Scientist: The target is a polyhydroxyalkanoic acid synthase from Hyphomicrobiales, possibly just one domain of it. Its site combines leucine-rich loops with neighboring strand and helix residues.

Target sequence: MDKPIVVTVPHKLGAEAAKARVSKGIERLRTDLDKLARTEVHWTGNTADLQVSALGHTVNAQLDVQNDLLRIEVRVLGLLSGLLNKLSDSLISNVKGSLRLEHSPPKS

Starting nanobody: QLQLVESGGGLVQAGGSMRLSCAASGSISGYAMGWHRQAPGKQRELVAAIVDDDPFYDDSVKGRFTISRDNTKNTVYLQMNSLKVEDTAVYYCARYDSKTAEWPYWGQGTQVTVSS

The predicted pose of the binder on its target:
Amino acid sequence: MDKPIVVTVPHKLGAEAAKARVSKGIERLRTDLDKLARTEVHWTGNTADLQVSALGHTVNAQLDVQNDLLRIEVRVLGLLSGLLNKLSDSLISNVKGSLRLEHSPPKS
Amino acid sequence: QLQLVESGGGLVQAGGSMRLSCAASGSISGYAMGWHRQAPGKQRELVAAIVDDDPFYDDSVKGRFTISRDNTKNTVYLQMNSLKVEDTAVYYCARYDSKTAEWPYWGQGTQVTVSS
């Protein structure tokens, strides 16, 4: 696992709308992992640095939101293959899925 | 204050089996629980954890160790099969805090020694 996992997702939303959806996807990730992980996010422009920590392990990701592309880069250091898979899959699924939503059900 | 007490350690021959128990002085229901180990000269490492019904294992023990819990008895177990000399360590029970993503509560440990 020395190389990062890179996922690219094309879209036609423009960076501003895509960023808003990605932010909602990050909050869904936080909810999905509530009993397992702590999720931290820091935005710099249209780039998010994401840290998901669970059971003493950390997954780092960078989300680069462009006008027609979302680039997800996940860096995984270490151990517990089941944990790493669950964290990475949940992160990728929630962030990637946020661009496919057709105006998700409203949040309370 | 929550107290965790491990038992069941001892000497066992390679290829053998051993079951560790961790008794908690309070409720473990709703908390992730885990077993860590520390071999001489090495850092403590997570061996197995259980989050609700989902177990997670270090790759070195997968298929050989099984973590389980009985919430009505506030007890966590580690069944260790096909033991190897490399499994020799002090084994610690811990309770996880998902809000901090850390392990604030630890037992005193129980020694497991696997002889060839």
């Amino acid at each position: 696992m020395d190389k990062p996992i890179v996922v690219t997702v094309p879209h036609k939303l423009g960076a501003e709308a895509a960023k808003a959806r990605v932010s909602k996807g990050i909050e869904r990730l936080r909810t999905d992992l509530d009993k397992l992980a702590r999720t931290e996010v820091h935005w710099t422009g249209n780039t998010a640095d994401l840290q998901v920590s669970a059971l003493g392990h950390t997954v780092n990701a960078q989300l680069d939101v462009q006008n027609d592309l979302l680039r997800i880069e996940v860096r995984v250091l270490g151990l517990l293959s089941g944990l790493l898979n669950k964290l990475s899959d949940s992160l990728i699924s929630n962030v990637k899925g946020s661009l496919r939503l057709e105006h998700s059900p409203p949040k309370s | 204050q929550l107290q965790l007490v491990e038992s069941g350690g001892g000497l066992v021959q390679a290829g053998g089996s051993m079951r560790l128990s961790c008794a908690a002085s309070g409720s473990i229901s709703g908390y992730a629980m885990g077993w860590h180990r520390q071999a001489p000269g090495k850092q403590r490492e997570l061996v197995a954890a259980i989050v609700d019904d989902d177990p997670f294992y270090d790759d070195s023990v997968k298929g050989r160790f099984t973590i389980s819990r009985d919430n009505t008895k506030n007890t966590v177990y580690l069944q260790m099969n096909s033991l190897k000399v490399e499994d020799t360590a002090v084994y610690y029970c811990a309770r996880y805090d998902s809000k901090t993503a850390e392990w604030p509560y630890w037992g005193q440990g129980t020694q497991v020694t696997v002889s060839s």

How do the two meet?

Colleague: All structures and binding effects here are computed, not measured. Numbering is sequential along each chain, and residues are the nanobody's unless marked as the target's. Ala49, Val51, Phe56, Tyr96 and Trp103 surround target Leu55, while framework residues Leu46 and Asp59 meet target Leu80 and Ser81, respectively. Each variant is built on, and compared with, the best design so far, called the template.

Scientist: What does Tyr57Leu + Tyr96Ile do, in CDR2 and CDR3?

Colleague: It is predicted to diminish binding greatly. Tyr57 only grazes target Leu80, whereas Tyr96 hydrogen-bonds to the backbone of target Leu36 and Leu55. The variant cannot be placed reliably, and this pair alone cannot tell us which substitution is responsible.

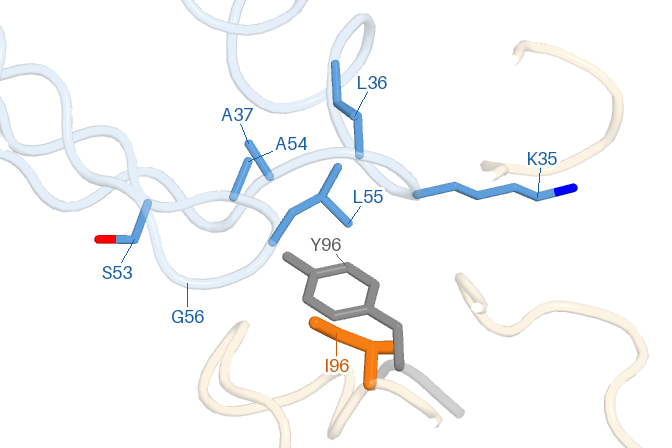
Tyr96Ile, with the old side chain gray, the new one orange, and target residues including Leu36, Ala54 and Leu55 blue. Each close-up shows one of several predicted models, with close polar atoms joined by dashes; the text follows the consensus of the predictions, so the two can differ.

Scientist: And Asp58Met, in CDR2?

Colleague: That is a predicted gain, and it becomes the template. Either side chain merely brushes target Leu79 and Leu80, but neighboring Asp59 gains hydrogen bonds to the backbone of target Leu79 and Ser81. The benefit may be indirect, with this stretch settling closer once a charge near the leucines is gone.

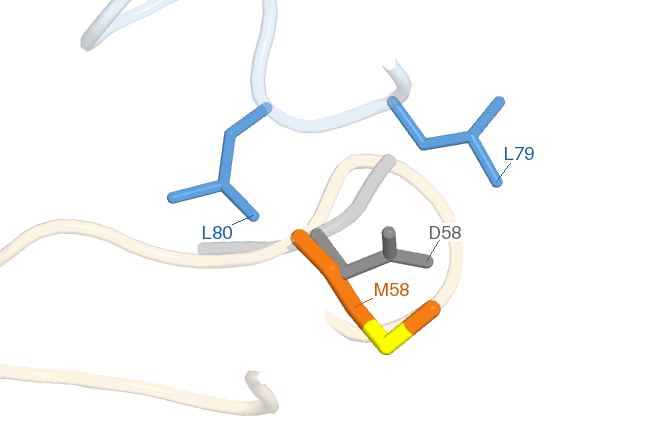
Asp58Met beside target Leu79 and Leu80.

Scientist: How about Phe56Leu + Thr100Gln, spanning CDR2 and CDR3?

Colleague: It scores below the template. Phe56 rests against target Leu55, Leu83 and Lys86, of which leucine keeps only Leu83. Position 100 stays marginal to target Arg38, and Ser98 loses its hydrogen bond to the backbone of target Asp34.

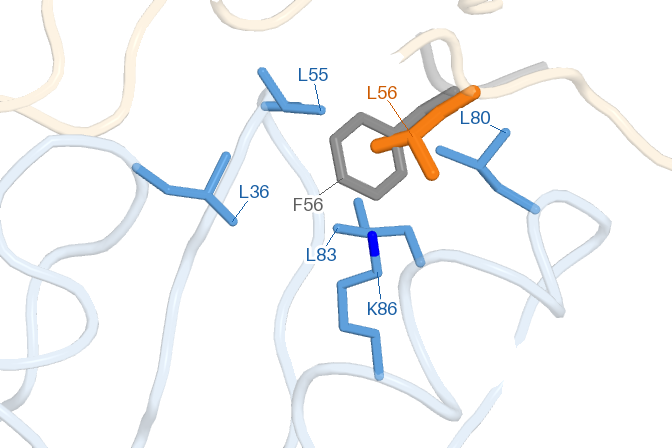
Phe56Leu with target Leu55, Leu83 and Lys86.

Scientist: What happens with Tyr57Pro?

Colleague: It is computed to be unfavorable. Position 57 still skims target Leu80, but Leu46 loses its packing there. Proline's constrained backbone may shift the surrounding structure.

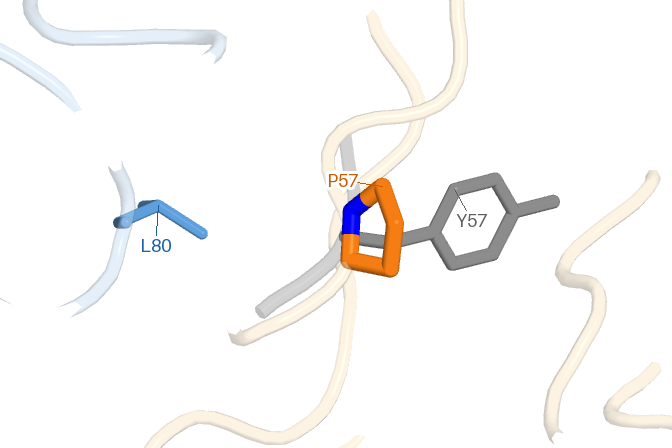
Tyr57Pro near target Leu80.

Scientist: And Tyr96Ile by itself?

Colleague: A large predicted loss, with no dependable binding pose, so this substitution suffices without Tyr57Leu. Tyrosine packs against target Leu36, Ala54 and Leu55 while bonding to their backbone at two points. Isoleucine has neither its reach nor its hydroxyl, which probably explains the result.

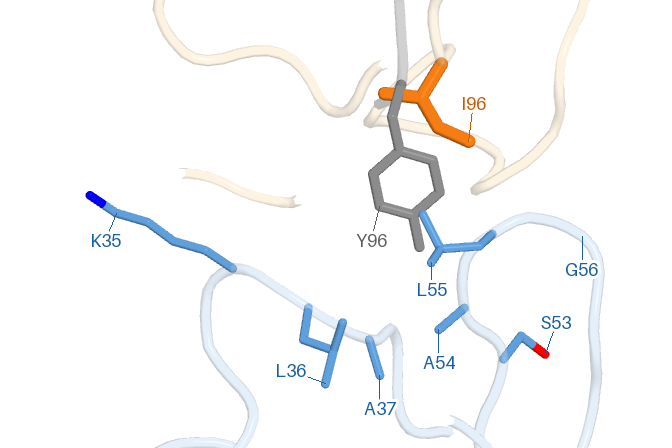
Tyr96Ile among target Leu36, Ala54 and Leu55.

Scientist: What about Asp97Glu + Ala101Ser, both in CDR3?

Colleague: It scores about level with the template, which stays. Neither acid at 97 holds a steady contact. Ala101 touches target Ser53 and shares a backbone hydrogen bond with target Gly56, while serine bonds to the target backbone from Ser53 through Gly56. The extra bonds bring no evident advantage in this pair.

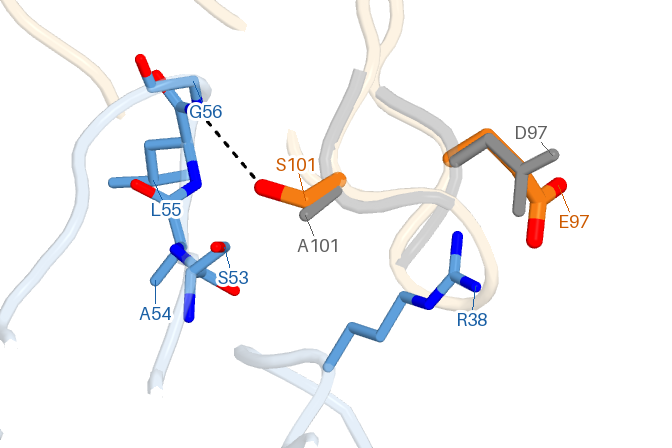
Asp97Glu + Ala101Ser with target Ser53, Ala54, Leu55 and Gly56.

Scientist: How does Asp52Tyr + Thr100Ile fare?

Colleague: It is inferior by the score. In CDR2, Asp52's salt bridge to target Lys35 gives way to tyrosine packing, while position 100 remains peripheral. Phe56 loses target Leu55, and Asp59 and Ser98 each lose a hydrogen bond. The missing charge pair may matter, but it isn't isolated.

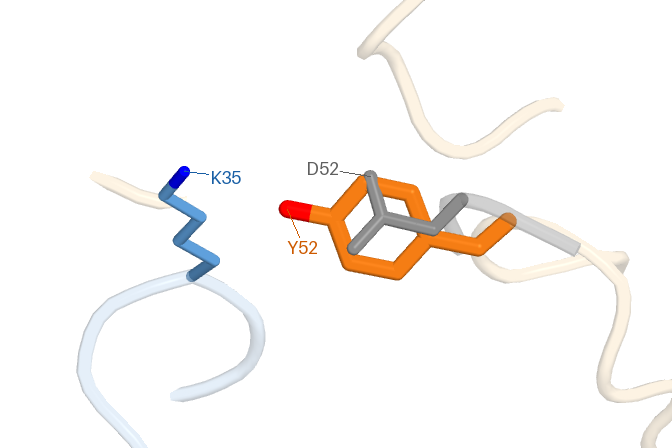
Asp52Tyr beside target Lys35.

Scientist: And Ser98Pro, in CDR3?

Colleague: Predicted binding is essentially unchanged, so serine stays. Proline keeps the packing against target Lys35 and Leu36 but drops the hydrogen bond to target Asp34, suggesting that this bond is dispensable.

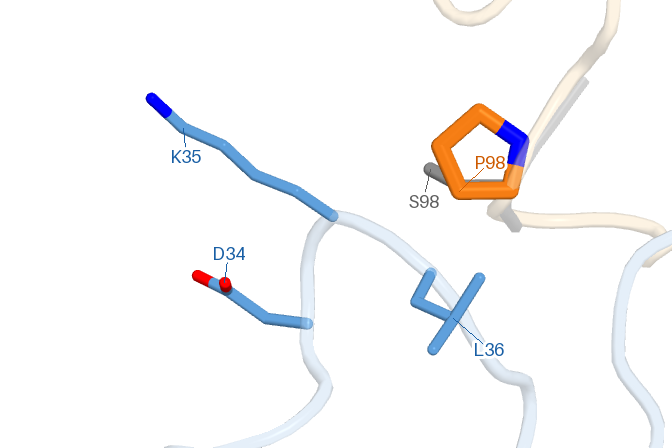
Ser98Pro with target Asp34, Lys35 and Leu36.

Scientist: What of Trp103Met, further along that loop?

Colleague: It scores far below the template. Tryptophan both presses against target Leu55 and hydrogen-bonds to its backbone, whereas the variant has no trustworthy placement. Methionine is hydrophobic too, but lacks the broad ring and NH donor that seem to suit this spot.

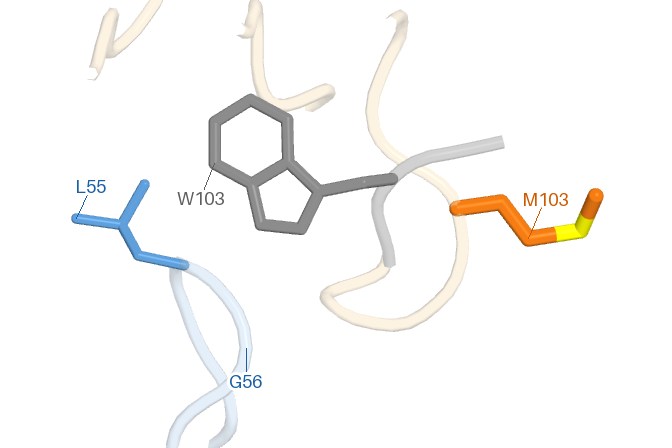
Trp103Met beside target Leu55 and Gly56.

Scientist: Suppose we take Tyr96Ile + Ser98Tyr?

Colleague: That is computed to be strongly unfavorable. Both positions lose their hydrogen bonds to the target backbone. Ile96 retains only target Leu55, and Tyr98 only target Lys35. Ala49 and Phe56 also come away from target Leu55, and Asp59 loses its bond to target Leu79. A nearby tyrosine apparently cannot stand in for Tyr96.

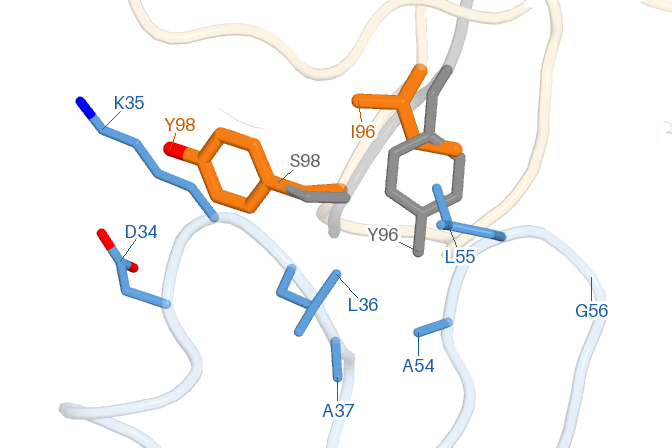
Tyr96Ile + Ser98Tyr with target Asp34, Lys35, Leu36 and Leu55.

Scientist: And Met58Thr + Tyr96Arg?

Colleague: The predicted loss is large. Met58's light contacts and Tyr96's extensive ones give way to an uncertain pose. Arginine's charge may sit poorly between target Leu36 and Leu55, though the threonine could contribute too.

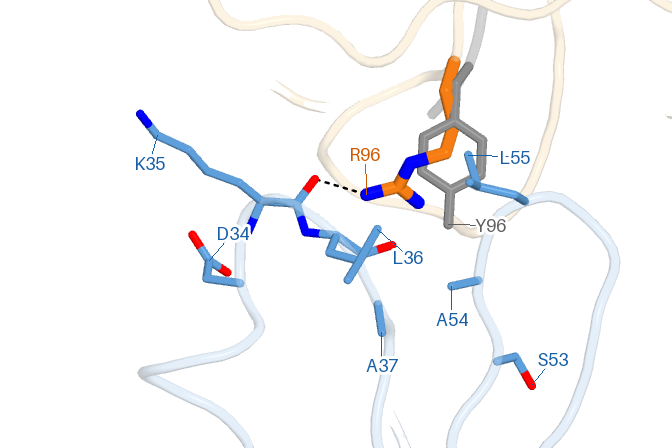
Tyr96Arg among target Leu36, Ala54 and Leu55.

Scientist: What does Ala49Leu do, in CDR2?

Colleague: It is predicted to diminish binding sharply. Leucine still contacts target Leu55, but Phe56 no longer does, and Asp59 loses its bonds to the backbone of target Leu79 and Ser81. The added bulk probably wedges the surfaces apart.

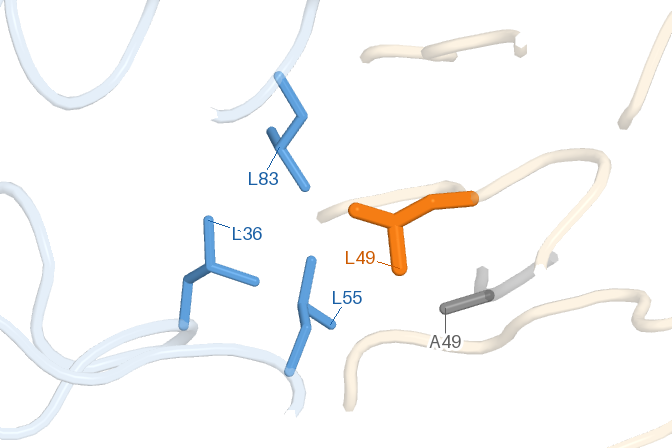
Ala49Leu with target Leu36, Leu55 and Leu83.

Scientist: How about Tyr96Phe?

Colleague: It scores below the template, though not as far as isoleucine does. The ring still lies against target Ala54 and Leu55, but both hydrogen bonds and the packing with target Leu36 disappear, and Phe56 loses target Leu55. Ring and hydroxyl each appear to contribute.

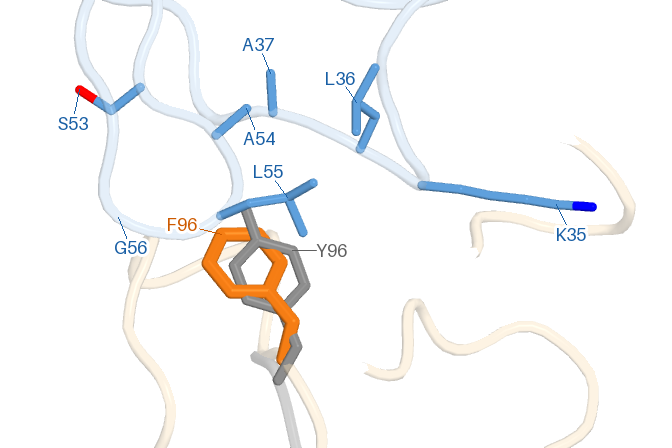
Tyr96Phe beside target Leu36, Ala54 and Leu55.

Scientist: And Phe56Leu alone?

Colleague: It is a predicted loss even without Thr100Gln. Contact again shrinks from target Leu55, Leu83 and Lys86 to just Leu83. An aromatic ring seems better able to span the target's loop and helix.

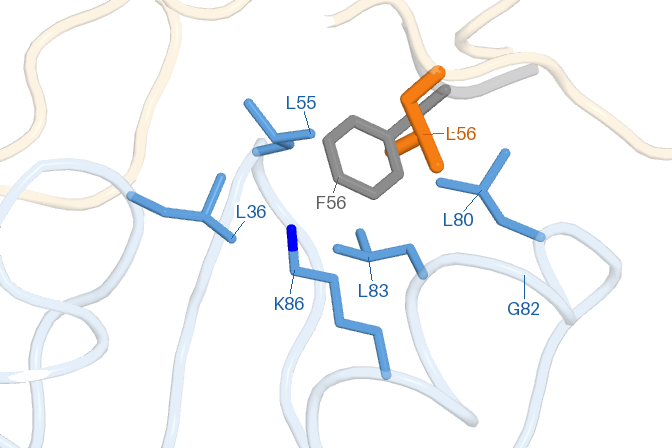
Phe56Leu among target Leu55, Gly82, Leu83 and Lys86.

Scientist: What about Tyr96Glu?

Colleague: It is far inferior by the score, and no credible pose emerges. Charged glutamate cannot donate a hydrogen bond as tyrosine does, and burying it between target Leu36 and Leu55 would probably be costly.

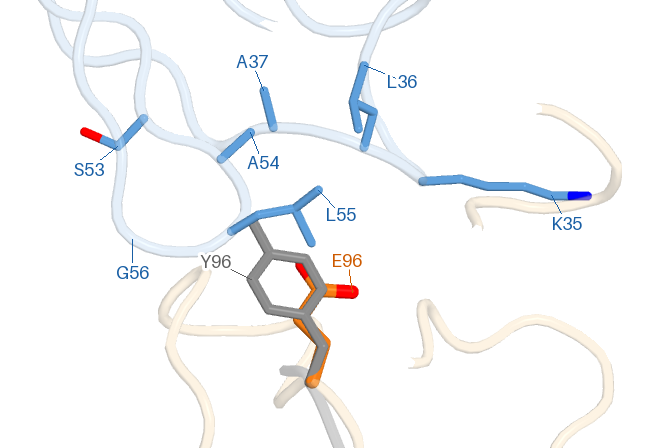
Tyr96Glu with target Leu36, Ala54 and Leu55.

Scientist: How does Val51Ile + Ala101Gly compare, in CDR2 and CDR3?

Colleague: It is computed to be highly unfavorable. In the template, Val51 lightly touches target Lys35, Leu36 and Leu55, while isoleucine packs against that Leu36. Glycine keeps the backbone bond to target Gly56 but loses target Ser53, and Asp59 loses two bonds to the target backbone. Neither substitution can be blamed separately.

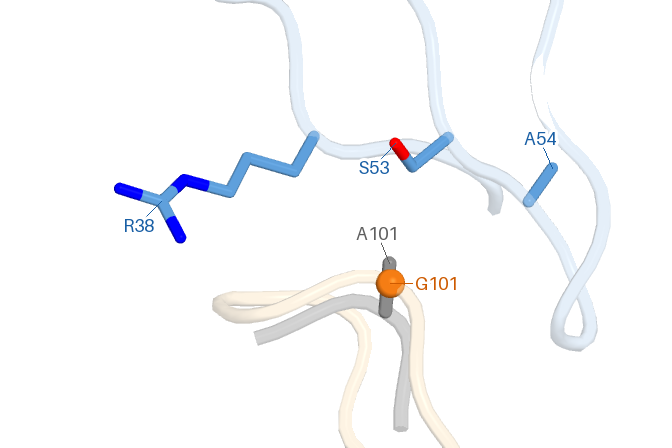
Ala101Gly near target Arg38, Ser53 and Ala54.

Scientist: And Tyr57Lys?

Colleague: That is predicted to diminish binding. The glancing contact with target Leu80 goes, as does Asp59's bond to the backbone of target Ser81. As with proline, contacts suffer elsewhere, so Tyr57 may help position its neighbors.

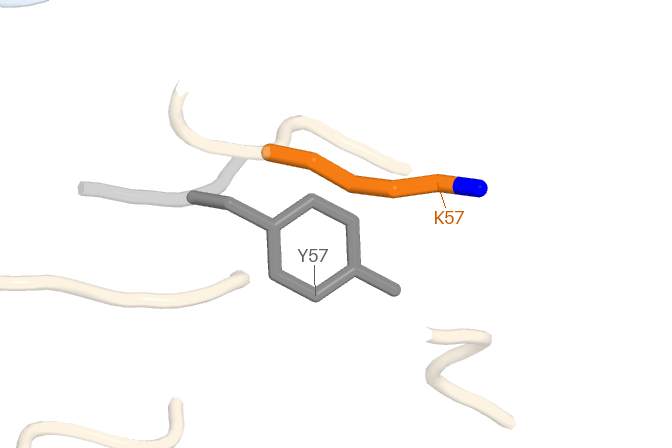
Tyr57Lys, with no target residue close enough to be drawn.

Scientist: What happens with Val51Leu + Phe56Tyr, both in CDR2?

Colleague: The pair is predicted to boost binding and becomes the template. Leu51 turns light contact with target Lys35 and Leu36 into packing. Tyr56 keeps phenylalanine's partners, adds target Leu36 and hydrogen-bonds to target Lys86. Both leucine's reach and the new hydroxyl could help, but their shares are unknown.

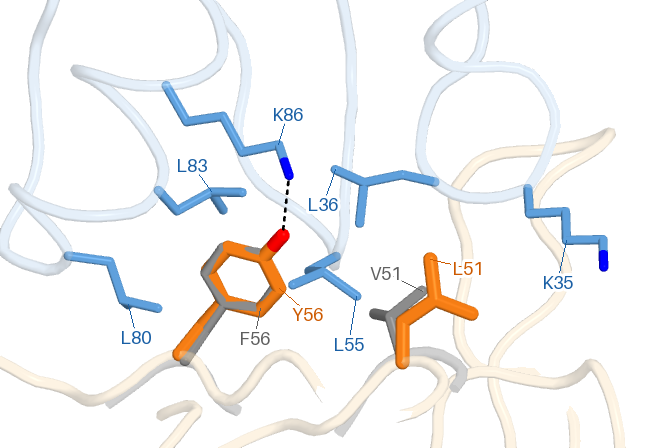
Val51Leu + Phe56Tyr with target Lys35, Leu36, Leu55, Leu83 and Lys86.

Scientist: Which design is best overall?

Colleague: The one carrying Val51Leu + Phe56Tyr + Asp58Met. It scores above the starting nanobody, and its interface is predicted with moderate confidence.

Final sequence: QLQLVESGGGLVQAGGSMRLSCAASGSISGYAMGWHRQAPGKQRELVAAILDDDPYYMDSVKGRFTISRDNTKNTVYLQMNSLKVEDTAVYYCARYDSKTAEWPYWGQGTQVTVSS

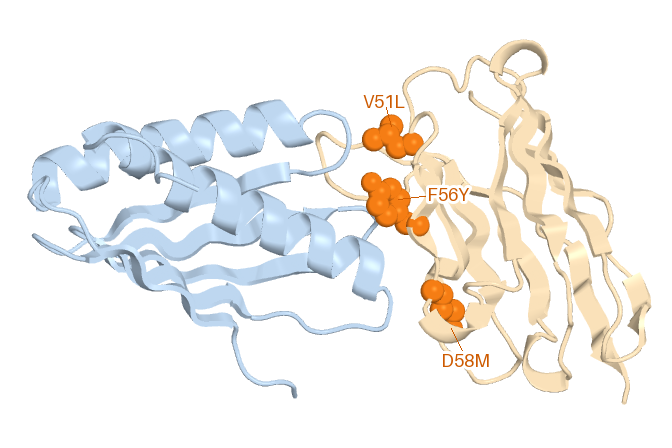
The final complex, with the target pale blue, the nanobody pale orange, and the side chains changed by Val51Leu + Phe56Tyr + Asp58Met as orange spheres.

Scientist: So what does this target want from a binder?

Colleague: The predictions favor aromatic side chains that enclose target Leu55 and also form hydrogen bonds, above all Tyr96 and Trp103. They favor a ring at 56, best as tyrosine paired with Leu51, and a small alanine at 49. Toward target Leu79 through Ser81, they prefer keeping Tyr57 and placing methionine rather than aspartate at 58, with Leu46 and Asp59 making the direct contacts. Ser98Pro and Asp97Glu + Ala101Ser are tolerated without gain. The changes to avoid, by these predictions, are crowding position 49, combining Ile51 with Gly101, removing the rings at 56, 57 or 103, and giving position 96 a charge or taking away its ring or hydroxyl.